# Binder design review: a sensory transduction regulator from Methyloversatilis universalis

Target sequence: MSTAQQPDVPLTPQAREVLAWLEAEGYRPTVDPDGDLRIVMFGRRYLITQRADDSSHYVLAAQCIHRFDEEGRDQAMQLAQEVSMGTKVVKCMVPDAFVSVIAEGRYAEPAHFVAVLDQLLGAVDYGVRAYRDGLHEHAARQAAADLIRKAQERN

Starting binder sequence: GRPPIELSEDEKYYLTIYIRVELRRGNRDLSPINLLDRETLERLLEIARETLAEIREAEEEIRRRRFRGSEYRLKVTSETDEAVIAYLEAKLA

Predicted structure:
């Protein structure tokens, strides 16, 4: 059973076609109040958006995978740059005090976007994991350094 | 004997990640890990096993859904965490 609500903003013809294709392909999409489409894969929500003024432009996003405070901005920016430089198809963005990973592209027809959606989902998921691995590697280096320091202070 | 070094659960978790990163780089002599007592190494092994179980569950979901997506991710993750487990088992032997 669909859990999608009618959005406050009507879907464009292109978004309605994408929704229909997602349903037919078994992605079980939902529609947000603002008209964005959402799917869940790999235990994560993905947003699919289109520009109202450019019907050929599609965005697949894992939004807000990390929120940070002012002290964390430099680290987030550095990691996001490293992910963007080290991955294909996707970019890791820091638009405010949070991080998102997106894949965007131009497709002549909604069916063309849906035909490559699995590959885009894999690429975005890989980018999210790369970013989180970077965060965890920083913490891992700190834990190893702290262990050495604790051992030295014990002496 | 010296008293054991006190570590939080978070620190122990991050040390399992440290092992993974270093083994991926080809390093086998992990000097910070040599500072740990047996009880702590056993706890790291537990954490690594729990992590591998979670990864395998995620891989099974991907397989069950029969995605047309990339198979790249299925191959990599479980192999690296198996190496962490093997490393810790060897240190405890």
């Amino acid at each position: 059973m669909s859990t999608a609500q009618q959005p406050d903003v009507p879907l464009t013809p292109q978004a309605r076609e994408v929704l229909a294709w997602l349903e037919a392909e078994g992605y079980r999409p939902t529609v947000d109040p603002d008209g964005d489409l959402r799917i869940v894969m790999f235990g994560r929500r993905y947003l699919i958006t289109q520009r109202a003024d450019d019907s050929s432009h599609y965005v697949l996003a894992a939004q807000c995978i990390h929120r940070f405070d002012e002290e964390g901005r430099d680290q987030a920016m550095q990691l996001a740059q490293e992910v963007s430089m080290g991955t294909k198809v996707v970019k890791c963005m820091v638009p405010d005090a949070f991080v998102s990973v997106i894949a965007e592209g131009r497709y002549a027809e909604p069916a063309h976007f849906v035909a490559v959606l699995d590959q885009l989902l894999g690429a975005v998921d890989y980018g999210v994991r790369a970013y989180r691995d970077g965060l965890h590697e920083h913490a891992a280096r700190q834990a190893a350094a702290d262990l050495i320091r604790k051992a030295q202070e014990r002496n | 004997g010296r008293p054991p070094i006190e570590l939080s659960e978070d620190e122990k978790y991050y040390l399992t990640i440290y092992i993974r990163v270093e083994l991926r780089r080809g390093n086998r002599d992990l000097s910070p890990i040599n500072l740990l007592d047996r009880e702590t190494l056993e706890r790291l092994l537990e954490i690594a096993r729990e992590t591998l179980a979670e990864i395998r569950e995620a891989e099974e979901e991907i397989r069950r859904r029969r995605f047309r997506g990339s198979e790249y991710r299925l191959k990599v993750t479980s192999e690296t965490d198996e190496a962490v487990i093997a490393y810790l088992e060897a240190k405890l032997a």

All structures and changes in binding described here are computational predictions, and none has been checked by measurement.

## Trial 1: R65M

R65M is predicted to be tolerated, leaving binding about the same. In the binder's third helix, Arg65 only grazes target Met41, whereas methionine rests against it. The two hydrophobic side chains suit each other, but the contact brings no clear benefit, and the starting sequence remains the working design.

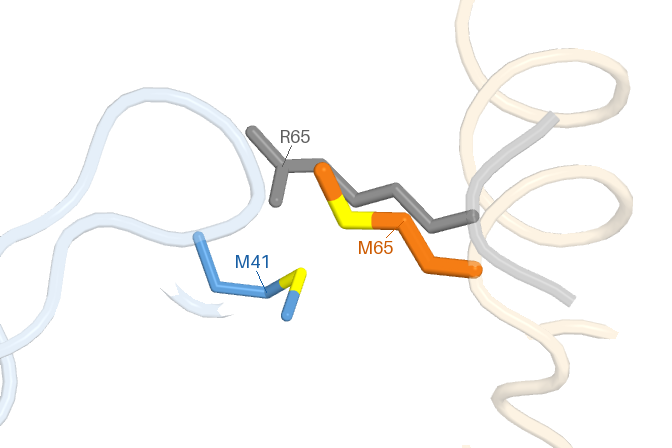
R65M beside target Met41, with the old side chain in gray, the new one in orange and target residues in blue. Here and below, any dashes link polar atoms that lie close in one sampled model; the discussion ignores those that don't recur across predictions.

## Trial 2: R2H, I17M, F67I

With R2H, I17M and F67I, predicted binding is reduced. Near the binder's N-terminus, His2 gives up arginine's contact with target Arg154. In the first helix, Met17 keeps target His136 but loses Ala140. The binder's loop residue Phe67 lies against target Met41, Phe42 and Asp118, and isoleucine holds none of them. Two salt bridges appear elsewhere but apparently cannot offset the lost packing.

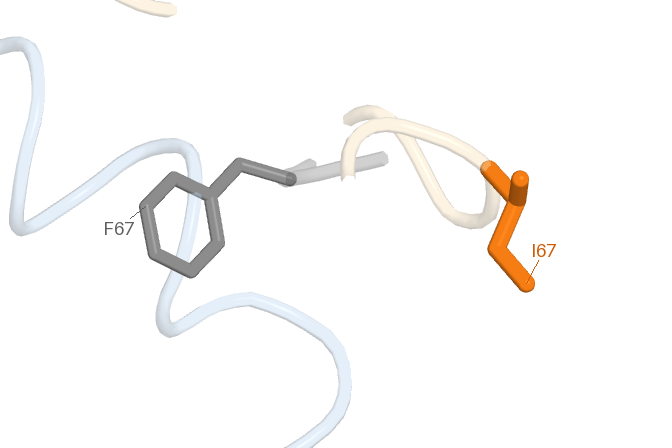
F67I, with the old binder overlaid on the new pose and no target residue near enough to draw.

## Trial 3: R2A, I17R, L35M

The variant carrying R2A, I17R and L35M is predicted to bind more weakly. Binder Ala2 scarcely reaches target Arg154, and neighboring Pro3 loses its backbone hydrogen bond to that residue. Binder Arg17 only brushes target Ala140, where isoleucine covered both it and His136. In the second helix, Met35 preserves leucine's contacts with target Ile148 and Ala151, so the other two replacements are the likelier causes.

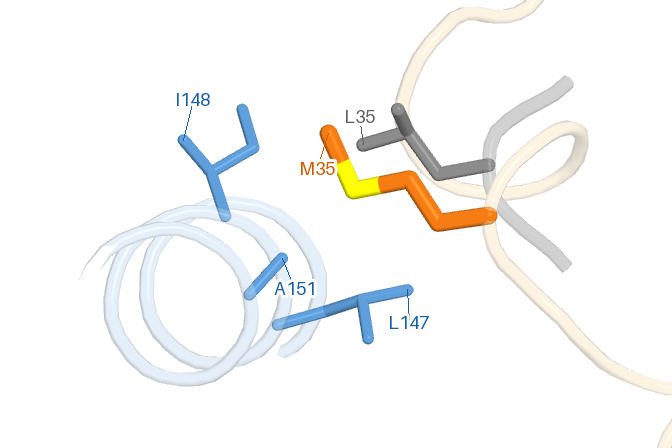
L35M with target Leu147, Ile148 and Ala151.

## Trial 4: R2L, Y14E

Together, R2L and Y14E are predicted to be severely damaging. Binder Leu2 still meets target Arg154, now without a like charge. In the first helix, Tyr14 lies against target His136 and Ala139; glutamate keeps Ala139 and hydrogen-bonds to His136. That bond may be a poor exchange for a broad aromatic surface, although neither replacement is tested alone.

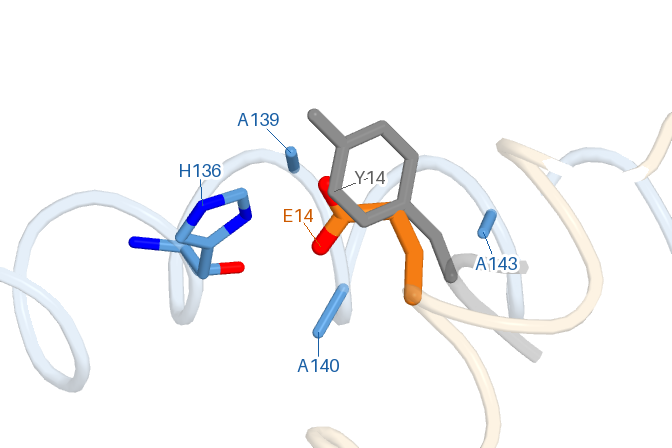
Y14E with target His136, Ala139, Ala140 and Ala143.

## Trial 5: P3V, L36D, R73Q

P3V, L36D and R73Q greatly reduce predicted binding. In the working design, binder Pro3 engages target Arg154, loop residue Leu36 covers target Leu147, and Arg73 in the fourth helix leans on target Arg129. The variant cannot be placed reliably, so its contacts are unknown. Putting a charged aspartate against a leucine is one plausible cost.

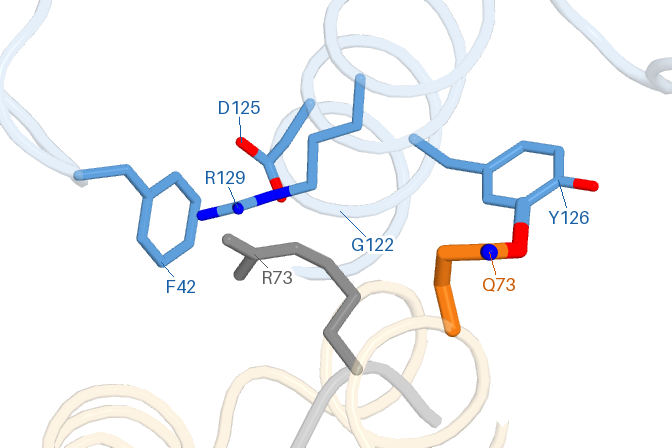
R73Q with target Phe42, Gly122, Asp125, Tyr126 and Arg129.

## Trial 6: I62L

On its own, I62L is predicted to be damaging. Ile62, in the binder's third helix, sits against target Phe42, which leucine hardly reaches in this pose. Salt bridges form from binder Arg20 and Arg25 to target Asp133 and Glu137, but as in trial 2 they do not rescue the variant. Side-chain shape appears to matter here even when size is unchanged.

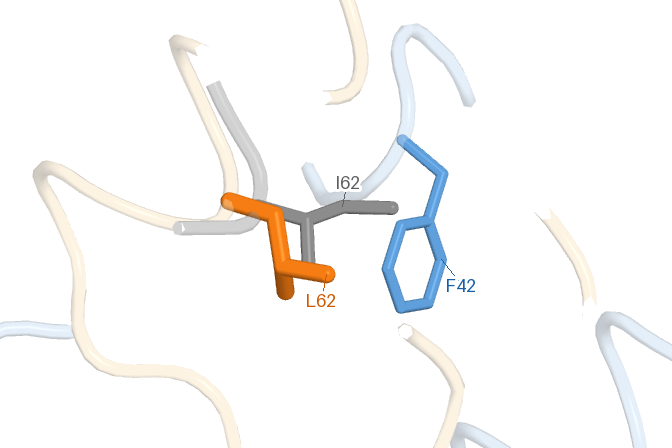
I62L beside target Phe42.

## Trial 7: E11S, Y18R, F67I

Combining E11S, Y18R and F67I gives a binder predicted to bind far more weakly. In its first helix, Ser11 forfeits glutamate's salt bridge to target Lys150, though it also removes a like charge near Asp146. Binder Arg18 keeps target Ala140, loses Ala144 and brings positive charge close to Arg141. Ile67 again finds no lasting partner. Any of these could contribute.

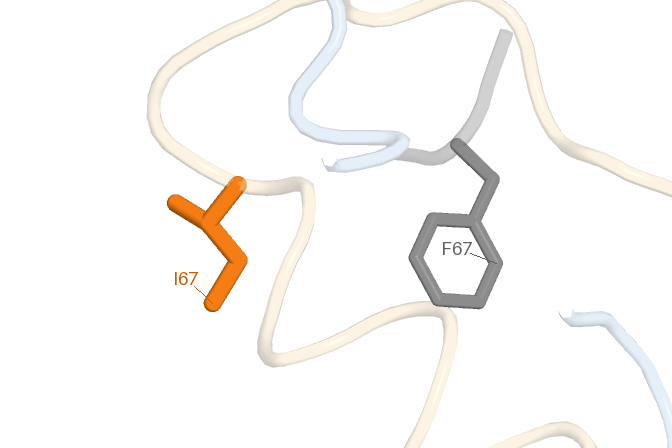
F67I, with the earlier binder superposed on the new pose and no target residue within drawing range.

## Trial 8: R2P, R65M

The pair R2P and R65M is predicted to be advantageous and becomes the working design. Binder Pro2 makes no persistent contact here, but it removes a positive charge from beside target Arg154. Binder Met65 now touches both Met41 and Phe42 of the target. Since R65M alone was neutral, the gain probably depends on proline or on the combination. Charge relief cannot be assumed to suffice, as earlier variants lacking Arg2 fared worse alongside other replacements.

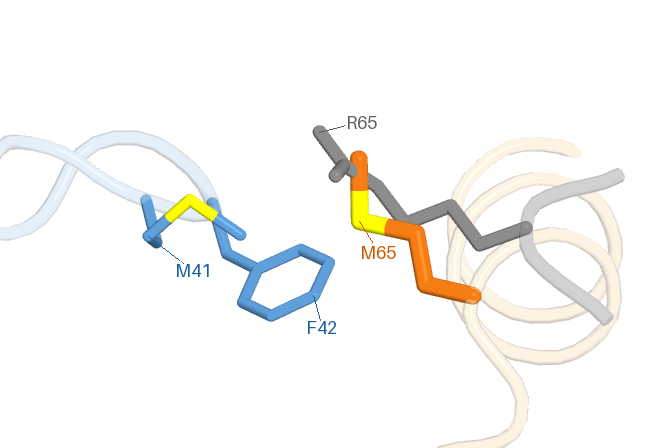
R65M with target Met41 and Phe42, the old binder overlaid on the new pose.

## Trial 9: L7Y, Y14E, R73G

Predicted binding falls steeply with L7Y, Y14E and R73G. Binder Leu7, in the N-terminal loop, only skims target Lys150. More is at stake at Tyr14, which covers target His136 and Ala139, and at Arg73, which now spans target Tyr126, Arg129 and Ala130 and forms a salt bridge with Asp133. Glycine cannot supply those side-chain contacts and may loosen the helix, but the variant's position is too uncertain to establish a cause.

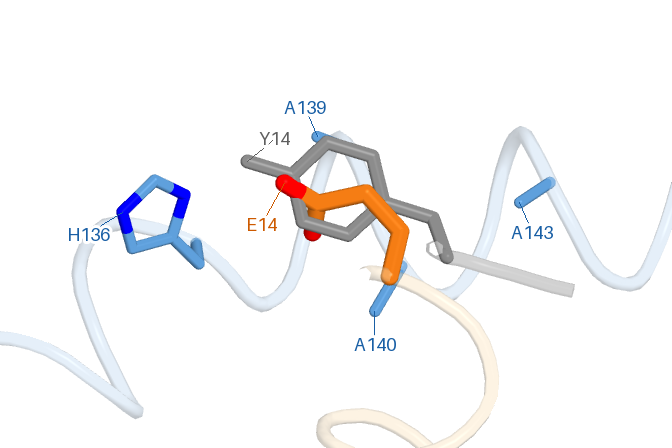
Y14E alongside target His136, Ala139, Ala140 and Ala143.

## Trial 10: L7Q, L36Y

L7Q with L36Y is predicted to be highly damaging, and no dependable complex emerges. Binder Leu7 has little target contact to lose, while Leu36 rests on target Leu147. With trial 5, this hints that the spot suits leucine better than a charged or bulkier residue, though neither trial isolates it.

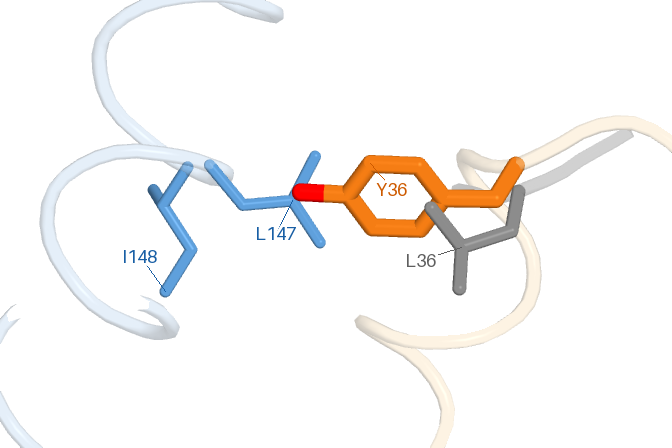
L36Y with target Leu147 and Ile148, the variant overlaid on the earlier design's pose.

## Trial 11: G69D

G69D improves predicted binding and joins the working design. In the binder's fourth helix, Gly69 makes only glancing contact with target Tyr126, while aspartate settles against it. Binder Ile62 and Phe67 gain target Arg129 and Asp125 respectively, although Met65 loses Phe42 and Arg73 loses Arg129. The added side chain may both fill space and steady the helix.

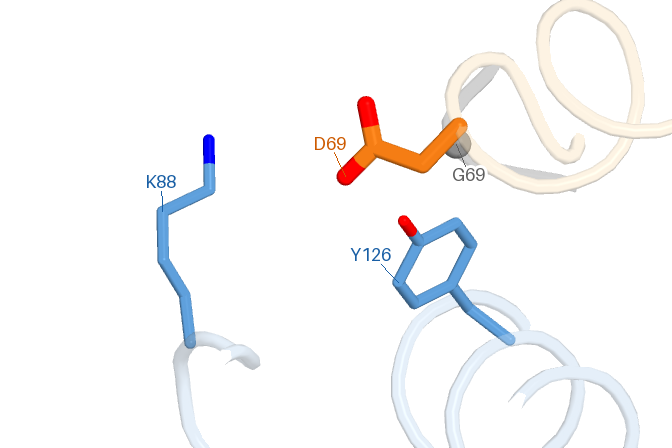
G69D with target Lys88 and Tyr126.

## Trial 12: F67W, D69I

With F67W and D69I, the binder is predicted to bind much more weakly. Its Trp67 retains target Met41 and Phe42 but loses phenylalanine's contacts with Leu121, Gly122 and Asp125. Its Ile69 meets target Gly122 instead of Tyr126, and Ser70 loses a hydrogen bond to target Asp125. This region seems to shift, and either replacement could be responsible.

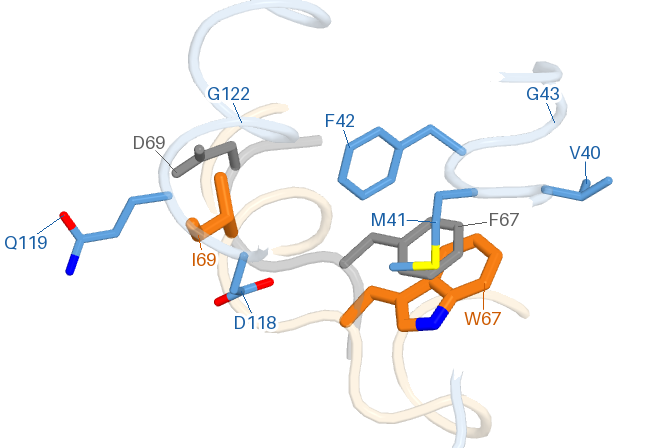
F67W and D69I near target Met41, Phe42, Asp118 and Gly122, the old binder overlaid on the new pose.

## Trial 13: F67W, D69I, D81Q

The combination of F67W, D69I and D81Q is predicted to be damaging. Binder Trp67 has no stable contact, Ile69 moves to target Gln119 and Gly122, and Ser70 loses its hydrogen bonds to target Asp125 and Tyr126. Binder position 81, in the fourth helix, stays off the interface with either residue, so its own contacts cannot explain the milder loss than in trial 12.

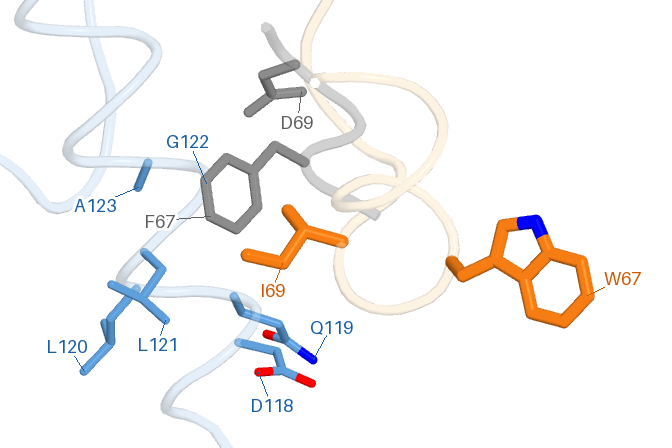
F67W and D69I near target Asp118, Gln119, Leu121 and Gly122, the old binder overlaid on the new pose.

## Trial 14: S70E

S70E alone sharply reduces predicted binding. Ser70, in the binder's fourth helix, hydrogen-bonds to target Asp125 and the backbone of Tyr126. Glutamate gains a salt bridge to target Arg129 but brings negative charge beside Asp125, and binder Ile62 and Phe67 both lose contacts. The site appears to need a small hydrogen-bond donor.

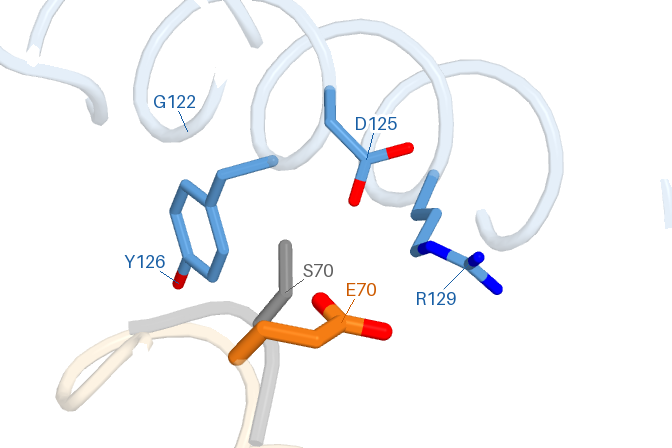
S70E with target Gly122, Asp125, Tyr126 and Arg129.

## Trial 15: I62L, F67W, R73Y

With I62L, F67W and R73Y, the binder is predicted to bind more tightly, and all three enter the working design. Binder Leu62 keeps target Phe42 but releases Arg129. Trp67 retains all of phenylalanine's partners, adds target Tyr27, Tyr46 and Asp118, and hydrogen-bonds to Tyr27. Binder Tyr73 lies along target Tyr126, Arg129, Ala130 and Asp133, exchanging the salt bridge to Asp133 for a hydrogen bond.

The broader aromatic contacts are a plausible source of the gain, but no replacement can take sole credit. I62L alone was damaging in an earlier background, as was F67W whenever D69I accompanied it, so their value seems to depend on their neighbors.

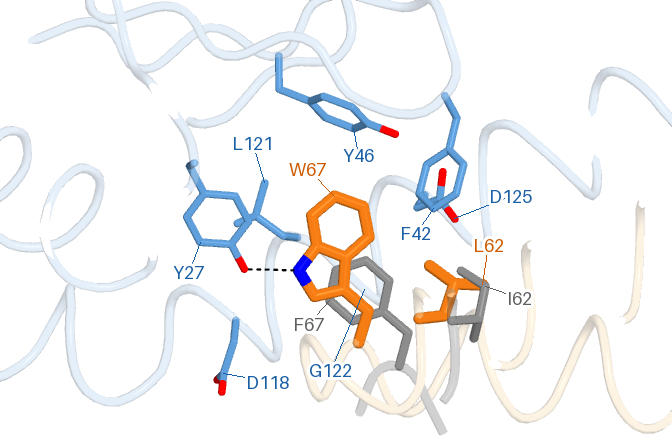
F67W and I62L with target Tyr27, Phe42, Tyr46, Asp118, Leu121, Gly122 and Asp125.

## Trial 16: L62F, R66Q

L62F and R66Q together are predicted to be very damaging. Binder Phe62 reaches target Asp125 and Arg129 as well as Phe42, but Gln66, in the adjoining loop, loses arginine's salt bridges to target Glu25 and Asp118. Binder Trp67 also parts from target Tyr27. Lost charge pairing, displacement by the larger ring, or both may be to blame.

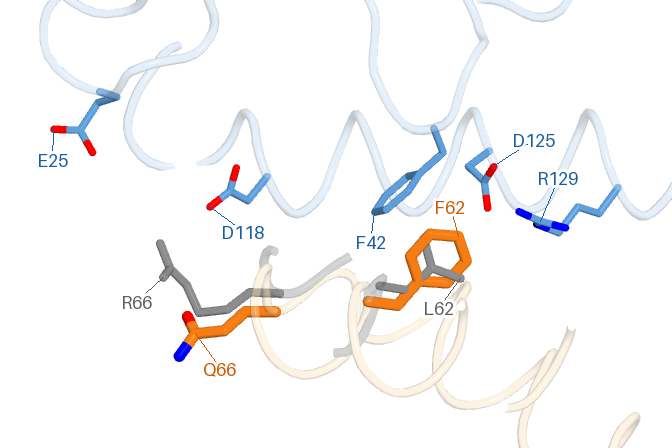
L62F and R66Q with target Glu25, Phe42, Asp118, Asp125 and Arg129.

## Trial 17: E6W

E6W leaves predicted binding essentially unchanged and is not kept. This residue in the binder's N-terminal loop hydrogen-bonds to target Lys150 through its backbone, which tryptophan does equally well. That probably explains why the side chain matters little.

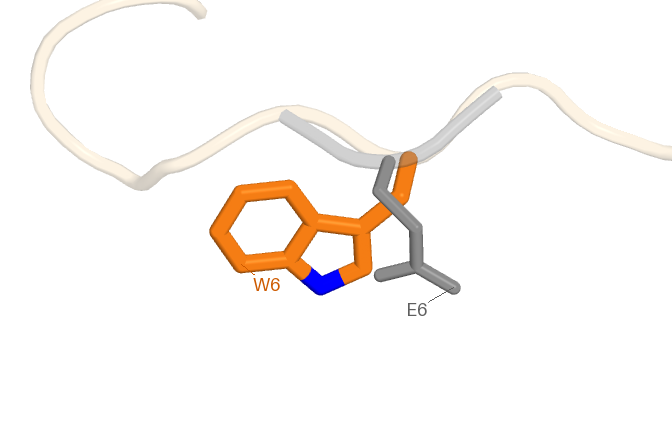
E6W, with no target residue close enough to draw.

## What the target wants

The best design comes from trial 15 and carries R2P, I62L, R65M, F67W, G69D and R73Y. It is predicted to bind far more tightly than the start, with a confidently modelled interface.

Final binder sequence: GPPPIELSEDEKYYLTIYIRVELRRGNRDLSPINLLDRETLERLLEIARETLAEIREAEEELRRMRWRDSEYYLKVTSETDEAVIAYLEAKLA

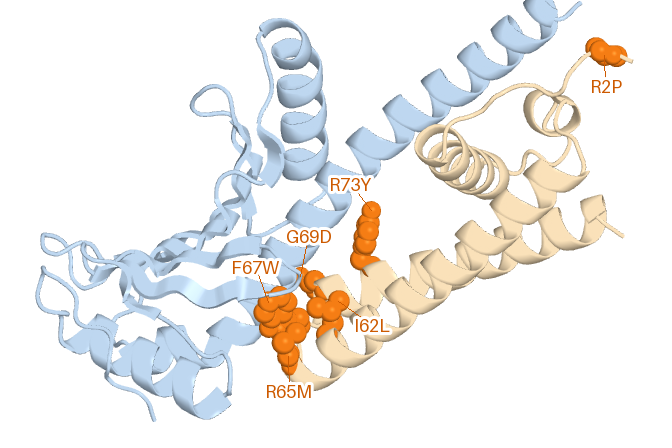
The final complex, with the target pale blue, the binder pale orange and side chains changed from the start as orange spheres.

Along the target's helical surface from His136 to Arg154, the predictions favor hydrophobic and aromatic cover from binder Ile5, Tyr14, Leu15, Ile17, Tyr18, Pro32, Leu35 and Leu36. Binder Glu11 pairs with target Lys150, and uncharged Pro2 sits by target Arg154.

Around target Met41, Phe42 and the helix from Asp118 to Asp133, they favor nonpolar binder Leu62 and Met65, aromatic Trp67 and Tyr73, and positive Arg66 facing target Glu25 and Asp118. Binder Asp69 against target Tyr126, and a small donor such as Ser70 at target Asp125, have the most direct support, from single replacements.

The predictions argue against glutamate at binder position 70. Less conclusively, because these came in combinations, they disfavor charges at 14, 17, 18 or 36, isoleucine at 67 or 69, and phenylalanine at 62 paired with loss of Arg66. New salt bridges repeatedly fail to compensate for lost packing, and replacements from 62 to 73 are best judged together.